# Designing a minibinder against malate dehydrogenase

The target is malate dehydrogenase from Agaricomycetes, possibly a single domain of it.

Target sequence: MYRFAITVLLALSAIATPIRNVGDPARHTLVVPAGLATPRGPASAILLGVGVQNYTCTEAGTYAAAGAVAELFDISNLDPRAFQTSQDVAMEAWTRTAEVRSANAVRRAIRGNIPNAGEHYFVTSPSGTGISPIWDQRSNDPRRNNPDAFVIGAKAGGIPAPTGPQDVDWLEISNVQGKLARTVYRTDTRGGPAPASCIPGSPVLSVKYTSKYWLFGSTL

Starting binder sequence: GSEYEFMQSLYLGDDDDPDDPNASPLERQARQDKYLAFFNMFAYLGGKNGKQDPEAVRALAAMVKKVKDPKLKKQMLASLKKNNVDISAYLR

Predicted complex (target, then binder):
Amino acid sequence: MYRFAITVLLALSAIATPIRNVGDPARHTLVVPAGLATPRGPASAILLGVGVQNYTCTEAGTYAAAGAVAELFDISNLDPRAFQTSQDVAMEAWTRTAEVRSANAVRRAIRGNIPNAGEHYFVTSPSGTGISPIWDQRSNDPRRNNPDAFVIGAKAGGIPAPTGPQDVDWLEISNVQGKLARTVYRTDTRGGPAPASCIPGSPVLSVKYTSKYWLFGSTL
Amino acid sequence: GSEYEFMQSLYLGDDDDPDDPNASPLERQARQDKYLAFFNMFAYLGGKNGKQDPEAVRALAAMVKKVKDPKLKKQMLASLKKNNVDISAYLR
């Protein structure tokens, strides 16, 4: 006696896997103004920097740049509108907060997932003289315990901020050491310039700033 | 004073203890590297222009006094020497 097998083709919910493009660094495109080299390929990471630019007063009565210190937040997960305004929202929160670290104020102000993604600071240059910028993810997830998850760089180019002289320059930075990126761009800068003059002997001055940092060409 | 303390607080969080015995070897090395890099930046700033900033000197001395690891402390003292920063008034 023959049995008929009825194969019911389930109407598969092959309605595509939920779109995971929100916060994907490849979905955000850096368009640089004239004066900076066009980046090649998608960013490896896109970080929001929130911190200070440091200055020393020279004997000439002018401030000289002396490095920066900033917390870094991964903004690759932000939707396009939150991403575009992230430096402005963060700058307002950072300016208004009395807290010594920005993380709580920035997270309350920016809608979306912005995990801590390391630190930006300066180190003794690999040449042995002066100081060089570093972006360092060795102490933060997901790069924690990777000894190569940093990049020390050197300025390759710079332009005035398109928003005006109240904002520090946009920069292109080339890799000198580390595997976190081959090129770093500082863009969308807010704040950071020193006053026009100072009295020689004045202490170090720290000026609040925010910016995006686009990392390209990771070899981690 | 408050500029150096502000930058130290911004840069070195509660979880950045370079002497933490519970950190993994790789994490401890990363914390010591960060601590030393911050120290070196401040030593550079404190000695820049051939003039010692008294608040930088005091802050650097406090950092040296807090460190327990003798290898890290030796590196910090070498950095002060390289940058012509004298903390001897604060070593007591």
């Amino acid at each position: 006696m023959y049995r008929f097998a009825i194969t019911v083709l389930l109407a598969l919910s092959a309605i595509a896997t939920p779109i995971r493009n929100v916060g994907d660094p490849a979905r955000h495109t850096l368009v640089v103004p004239a004066g900076l080299a066009t980046p090649r390929g998608p960013a490896s990471a896109i970080l929001l920097g929130v911190g200070v630019q440091n200055y020393t007063c020279t004997e000439a009565g002018t401030y000289a740049a002396a490095g920066a210190v900033a917390e870094l937040f991964d903004i690759s997960n932000l939707d396009p509108r939150a991403f575009q305004t992230s430096q402005d929202v963060a700058m307002e929160a950072w300016t208004r907060t009395a807290e010594v670290r920005s993380a709580n104020a920035v997270r309350r102000a920016i809608r979306g997932n912005i995990p801590n993604a390391g630190e930006h600071y300066f180190v003794t240059s690999p040449s042995g003289t002066g100081i060089s910028p570093i972006w360092d993810q060795r102490s933060n997830d997901p790069r924690r315990n990777n000894p190569d998850a940093f990049v020390i760089g050197a300025k390759a180019g710079g332009i005035p901020a398109p928003t005006g002289p109240q904002d520090v320059d946009w920069l292109e930075i080339s890799n000198v050491q580390g595997k976190l990126a081959r090129t770093v761009y500082r863009t969308d800068t807010r704040g950071g310039p020193a006053p026009a003059s100072c009295i020689p002997g004045s202490p170090v001055l720290s000026v609040k700033y925010t910016s995006k940092y686009w990392l390209f060409g990771s070899t981690l | 004073g408050s500029e150096y303390e502000f930058m130290q607080s911004l840069y070195l969080g509660d979880d950045d203890d370079p002497d933490d015995p519970n950190a993994s070897p790789l994490e401890r090395q990363a914390r010591q590297d960060k601590y030393l890099a911050f120290f070196n930046m401040f030593a550079y700033l404190g000695g820049k222009n051939g003039k010692q900033d008294p608040e930088a000197v005091r802050a650097l001395a406090a950092m040296v006094k807090k460190v327990k690891d003798p290898k890290l402390k030796k590196q910090m003292l070498a950095s002060l020497k390289k940058n012509n920063v004298d903390i001897s008034a604060y070593l007591r």

All structures and binding effects described here are computed predictions, and none has been measured.

## Variant 1

E3R, K34E and L45K together are expected to hurt binding. In the parent, here the starting design, E3 hydrogen-bonds to target S206, K34 forms a salt bridge with target E119, and L45 rests against target A66 and V204. The variant cannot be placed reliably on the target. Reversing the salt bridge's positive charge and putting lysine on a nonpolar patch are both plausible causes.

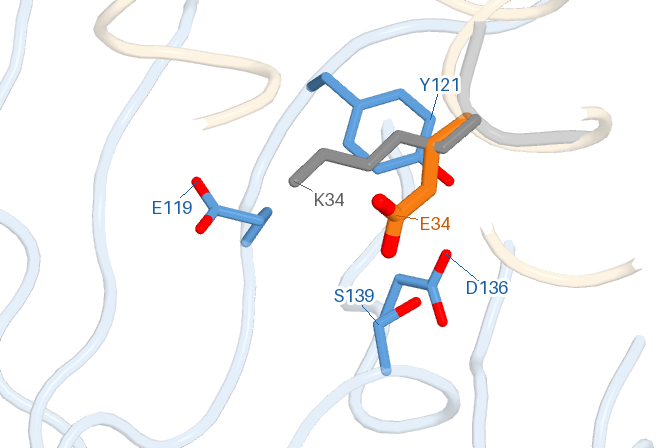
K34E near target E119 and Y121, with the old side chain in gray, the new one in orange and target residues in blue. The close-ups each come from a single predicted structure, whose polar contacts are dashed; only those that persist from model to model count as bonds in the text.

## Variant 2

M7D and Y44H leave predicted binding about the same, so the parent stays. Binder position 7, in helix 1, trades packing against target N54 for a glancing contact with R101, while position 44, in helix 2, leaves target I131. The binder shifts and its Y11 reaches target V52 and N54, which may compensate.

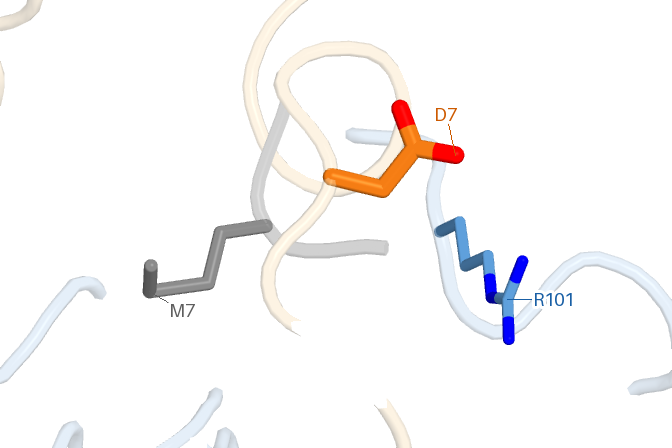
M7D beside target R101.

## Variant 3

Combining M7L, K34H, L45I and K48Y gives a predicted loss. No dependable binding arrangement emerges. Histidine is shorter than lysine and mostly neutral, so it probably cannot sustain the salt bridge to target E119. The other mutations alter side chains lying against target N54, T56, A66 and V204, and may also contribute.

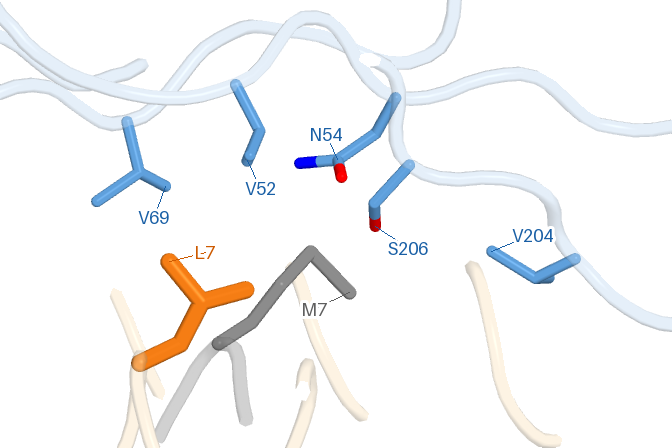
M7L near target V52, N54 and V204.

## Variant 4

E3P, G13L and M41N bring a predicted gain, and this variant becomes the parent. Binder P3 exchanges hydrogen bonds to target S206 for packing against V204, while binder L13 only grazes target A103. In helix 2, N41 gives up methionine's contact with target V69 and hydrogen-bonds to the backbone of target F122. A short amide suits an exposed strand backbone, although no single mutation can take the credit.

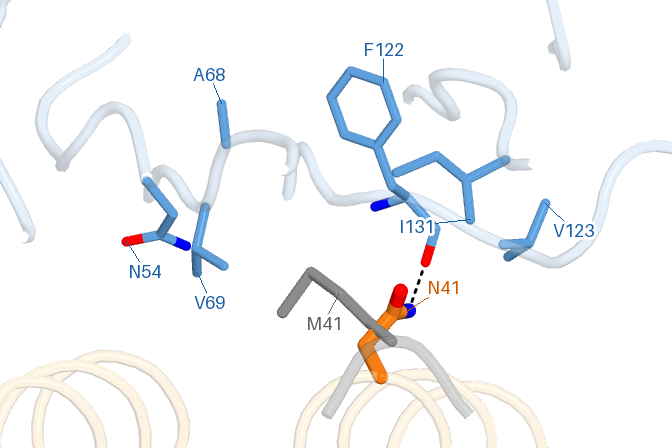
M41N among target V69, F122 and I131.

## Variant 5

M7Q and D69S are expected to help, and both are carried forward. Neither position touches the target steadily before or after, so direct contacts do not explain the gain. The binder does shift: its Q8 and L12 settle against target V100 and V69, respectively, as its F6 and L10 leave target V52 and V69.

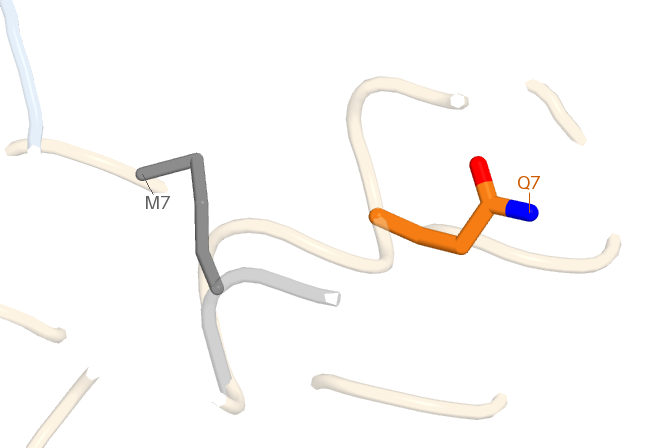
M7Q, with no target residue near enough to draw.

## Variant 6

With Q8L, L13G, D14E and N41Q, the predicted loss is large. Binder position 8 leaves target V100, and position 14 loses its hydrogen bond to target N140. Glycine may also loosen helix 1. The binder moves and its longer Q41 lies against target F122, apparently without offsetting these costs.

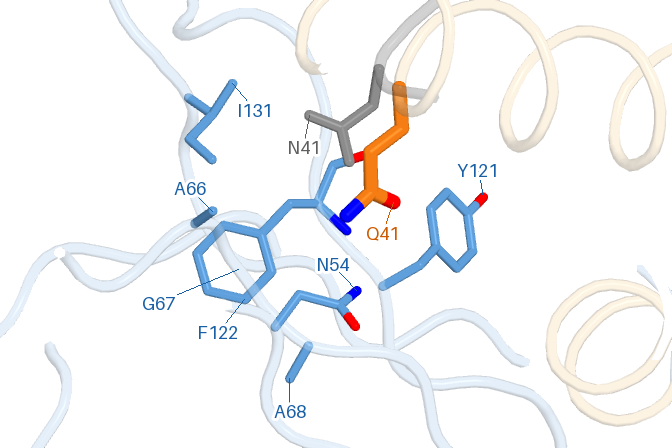
N41Q near target Y121, F122 and I131.

## Variant 7

Y4F, E5A and L13V are expected to hurt. The parent's Y4, in the N-terminal loop, nestles among target V52, W94, V100 and K208 and hydrogen-bonds to the V100 backbone. Phenylalanine lacks the hydroxyl and merely brushes target A98 and V100. Binder positions 5 and 13 have little contact to lose, making Y4F the likeliest cause, though it is not isolated.

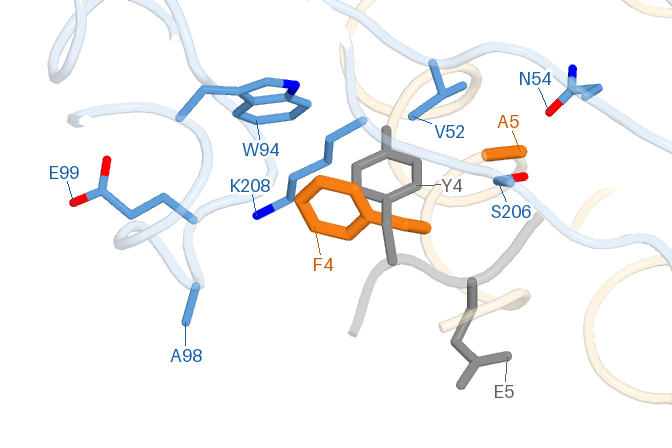
Y4F and E5A near target V52, W94, S206 and K208.

## Variant 8

Q8E, Y11E, L13Q and D33R produce a large predicted loss. Binder positions 8 and 11 both lose their packing against target V100, while binder Q13 hydrogen-bonds to the backbone of target A103. Binder R33 forms a salt bridge with target D136 but sits near the positive target R138, and binder E27 loses its salt bridge to target R144. The new bonds seem not to repay what the shifted binder gives up.

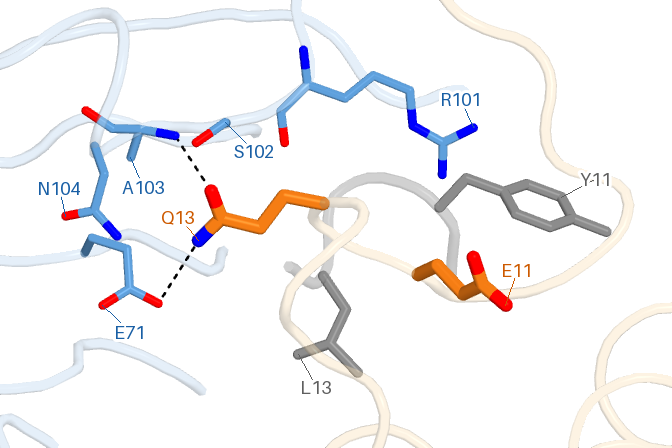
L13Q and Y11E beside target R101, S102 and A103.

## Variant 9

L26F, D33L, A37T and N41Q, all in helix 2, are expected to hurt badly. The variant's placement is uncertain, so only the parent offers clues. Its L26 lies against target N145 and P147, and its A37 against target Y121. Larger side chains may crowd these sites, and threonine favors a helix less than alanine does.

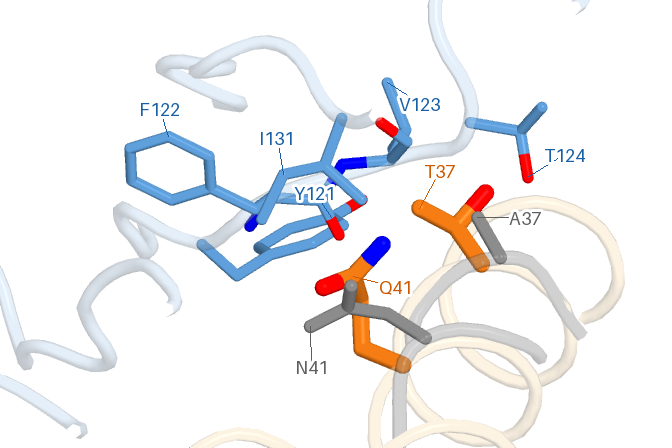
N41Q and A37T near target Y121, F122 and I131.

## Variant 10

For Y4F, D15Y, A30E and K51T, the result is a large predicted loss. The binder finds no well-defined seat on the target. The mutations remove the hydroxyl of binder Y4, the negative charge of binder D15 near target R101, and the long lysine that reaches target G201. Any of these could matter, as could the added bulk near target R138.

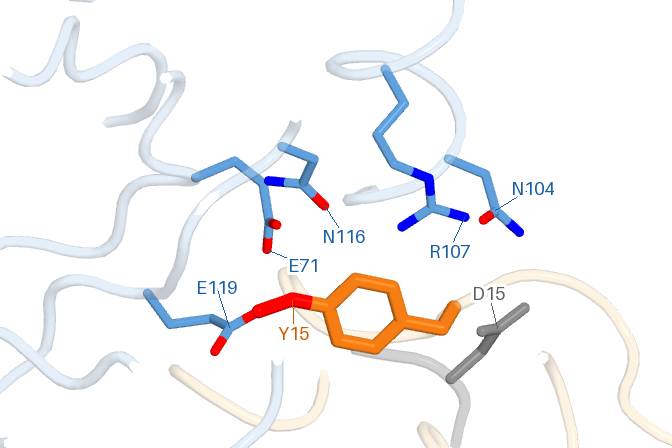
D15Y near target E71, R107 and E119.

## Variant 11

Pairing Y4F with L45K is expected to hurt severely. Again the modelled complex is unreliable. Binder Y4 loses its hydroxyl, and a charge replaces the leucine against target A66. Both mutations appear in earlier losing variants, but their separate costs remain unknown.

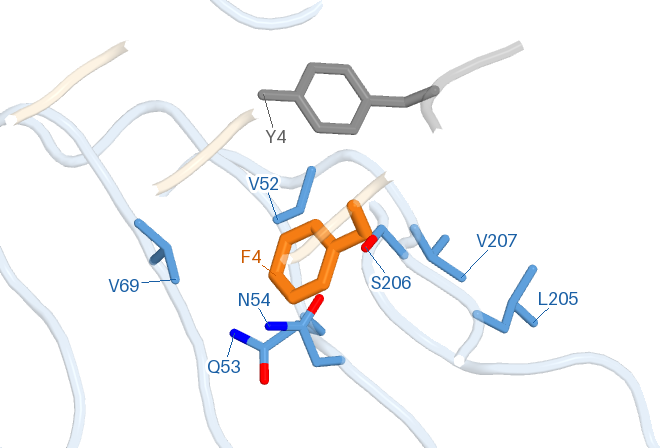
Y4F near target V52, N54 and S206.

## Variant 12

L13Y, A30E and A37I lead to a large predicted loss. Locally the contacts look reasonable: binder Y13 lies against target R101, binder E30 forms a salt bridge with target R144, and binder I37 still meets target Y121. However, the binder shifts, pulling its Q8 off target V100 and its S24 and L26 off target N145. The small alanines may be what lets helix 2 sit close.

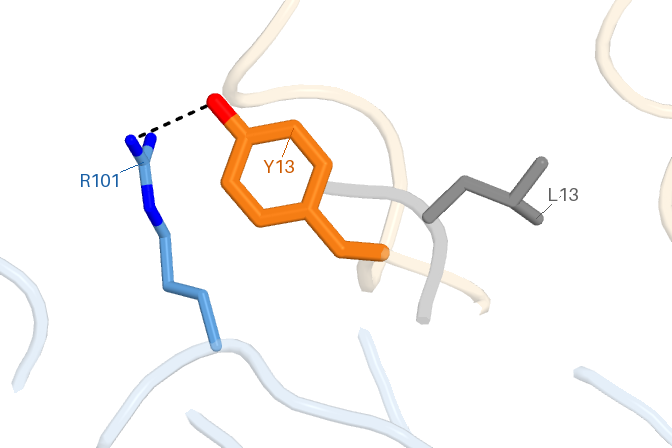
L13Y beside target R101.

## Variant 13

S9K, L12I and K34Y are expected to hurt greatly. The variant has no trustworthy docked structure. In the parent, K34 pairs with target E119, lies along Y121 and hydrogen-bonds to S139, and tyrosine cannot supply its charge. Isoleucine's branching near the backbone may also spoil the fit of binder position 12 against target V69 and W94.

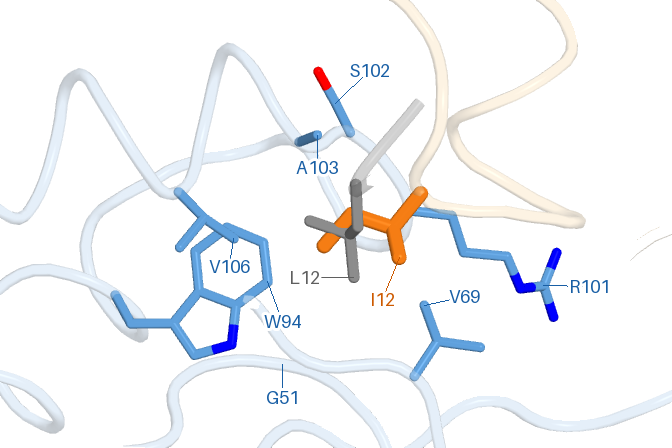
L12I near target V69 and W94.

## Variant 14

E5D, L45M, K48V and P70K yield a predicted gain, making this the new parent. Binder M45 keeps leucine's contact with target A66 and also reaches V204. Binder V48 rests on target T56, where the parent's lysine makes no lasting contact. As the binder shifts, its S2 and Y4 form backbone hydrogen bonds with target S206 and V204. Binder D5 and K70 have no steady partners, so better packing and backbone pairing plausibly explain the gain.

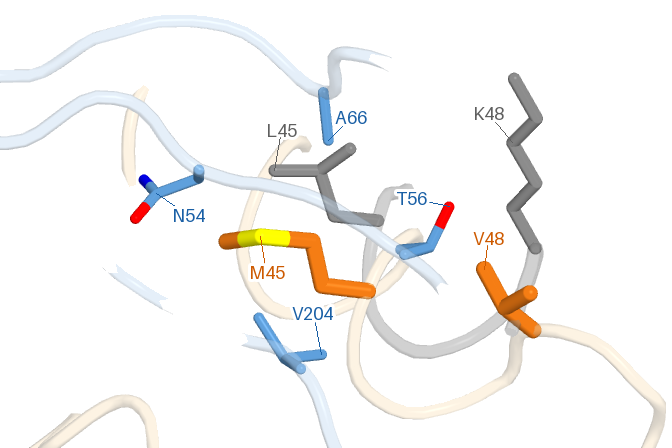
L45M and K48V near target T56, A66 and V204.

## Variant 15

Together, E27L, K34I and F38I cause a large predicted loss. The new helix 2 side chains still touch the target, but the salt bridges to target R144 and E119 disappear, and binder I38 no longer reaches target V69. The binder's N-terminal backbone pairing is also lost. Nonpolar contact appears to be a poor substitute for matched charges here.

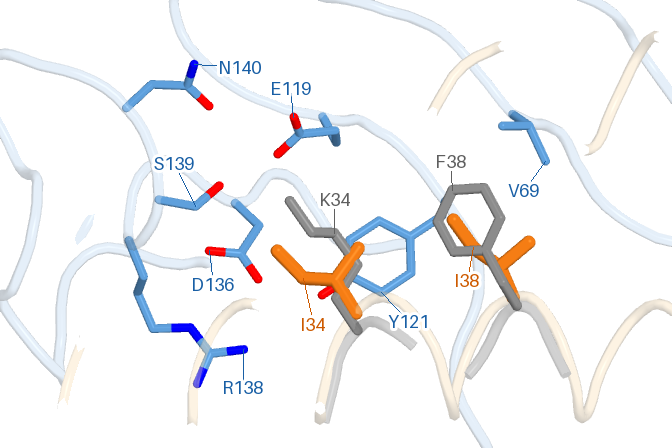
K34I and F38I near target V69, E119 and Y121.

## What the target favors

The best design is variant 14, a large predicted gain over the start. It carries E3P, E5D, M7Q, G13L, M41N, L45M, K48V, D69S and P70K, and its interface is modelled with confidence.

Final binder sequence: GSPYDFQQSLYLLDDDDPDDPNASPLERQARQDKYLAFFNNFAYMGGVNGKQDPEAVRALAAMVKKVKSKKLKKQMLASLKKNNVDISAYLR

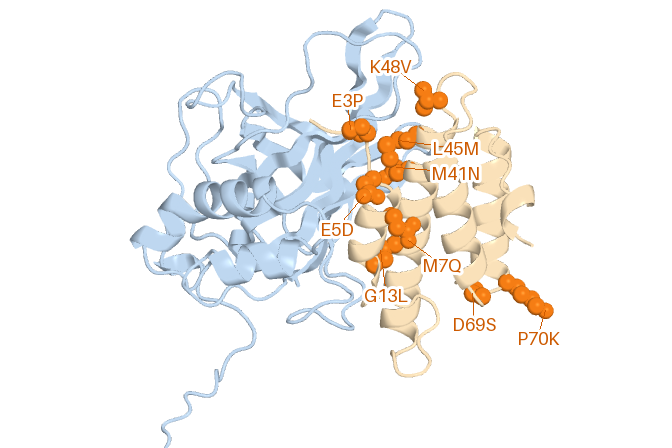
The final complex, with the target pale blue, the binder pale orange and side chains that differ from the start as orange spheres.

Because every variant combines mutations, preferences at single positions are inferences. Along binder helix 2, the predictions favor an acid at 27 for target R144, lysine at 34 for target E119, and alanines at 30 and 37. They also favor an aromatic ring at 38 against target V69 and Y121, and a short amide at 41 for the backbone of target F122.

Nonpolar side chains suit binder positions 45 and 48, where methionine spans target A66 and V204 and valine covers target T56. Toward the binder's N-terminus, the predictions favor tyrosine at 4, leucine at 12 against target V69, and backbone pairing with target V204 and S206.

They disfavor removing the helix 2 salt bridges, placing lysine at binder position 45, enlarging the close-fitting alanines or N41, and dropping the binder's Y4 hydroxyl. New contacts are not expected to help when they cost the binder these anchors.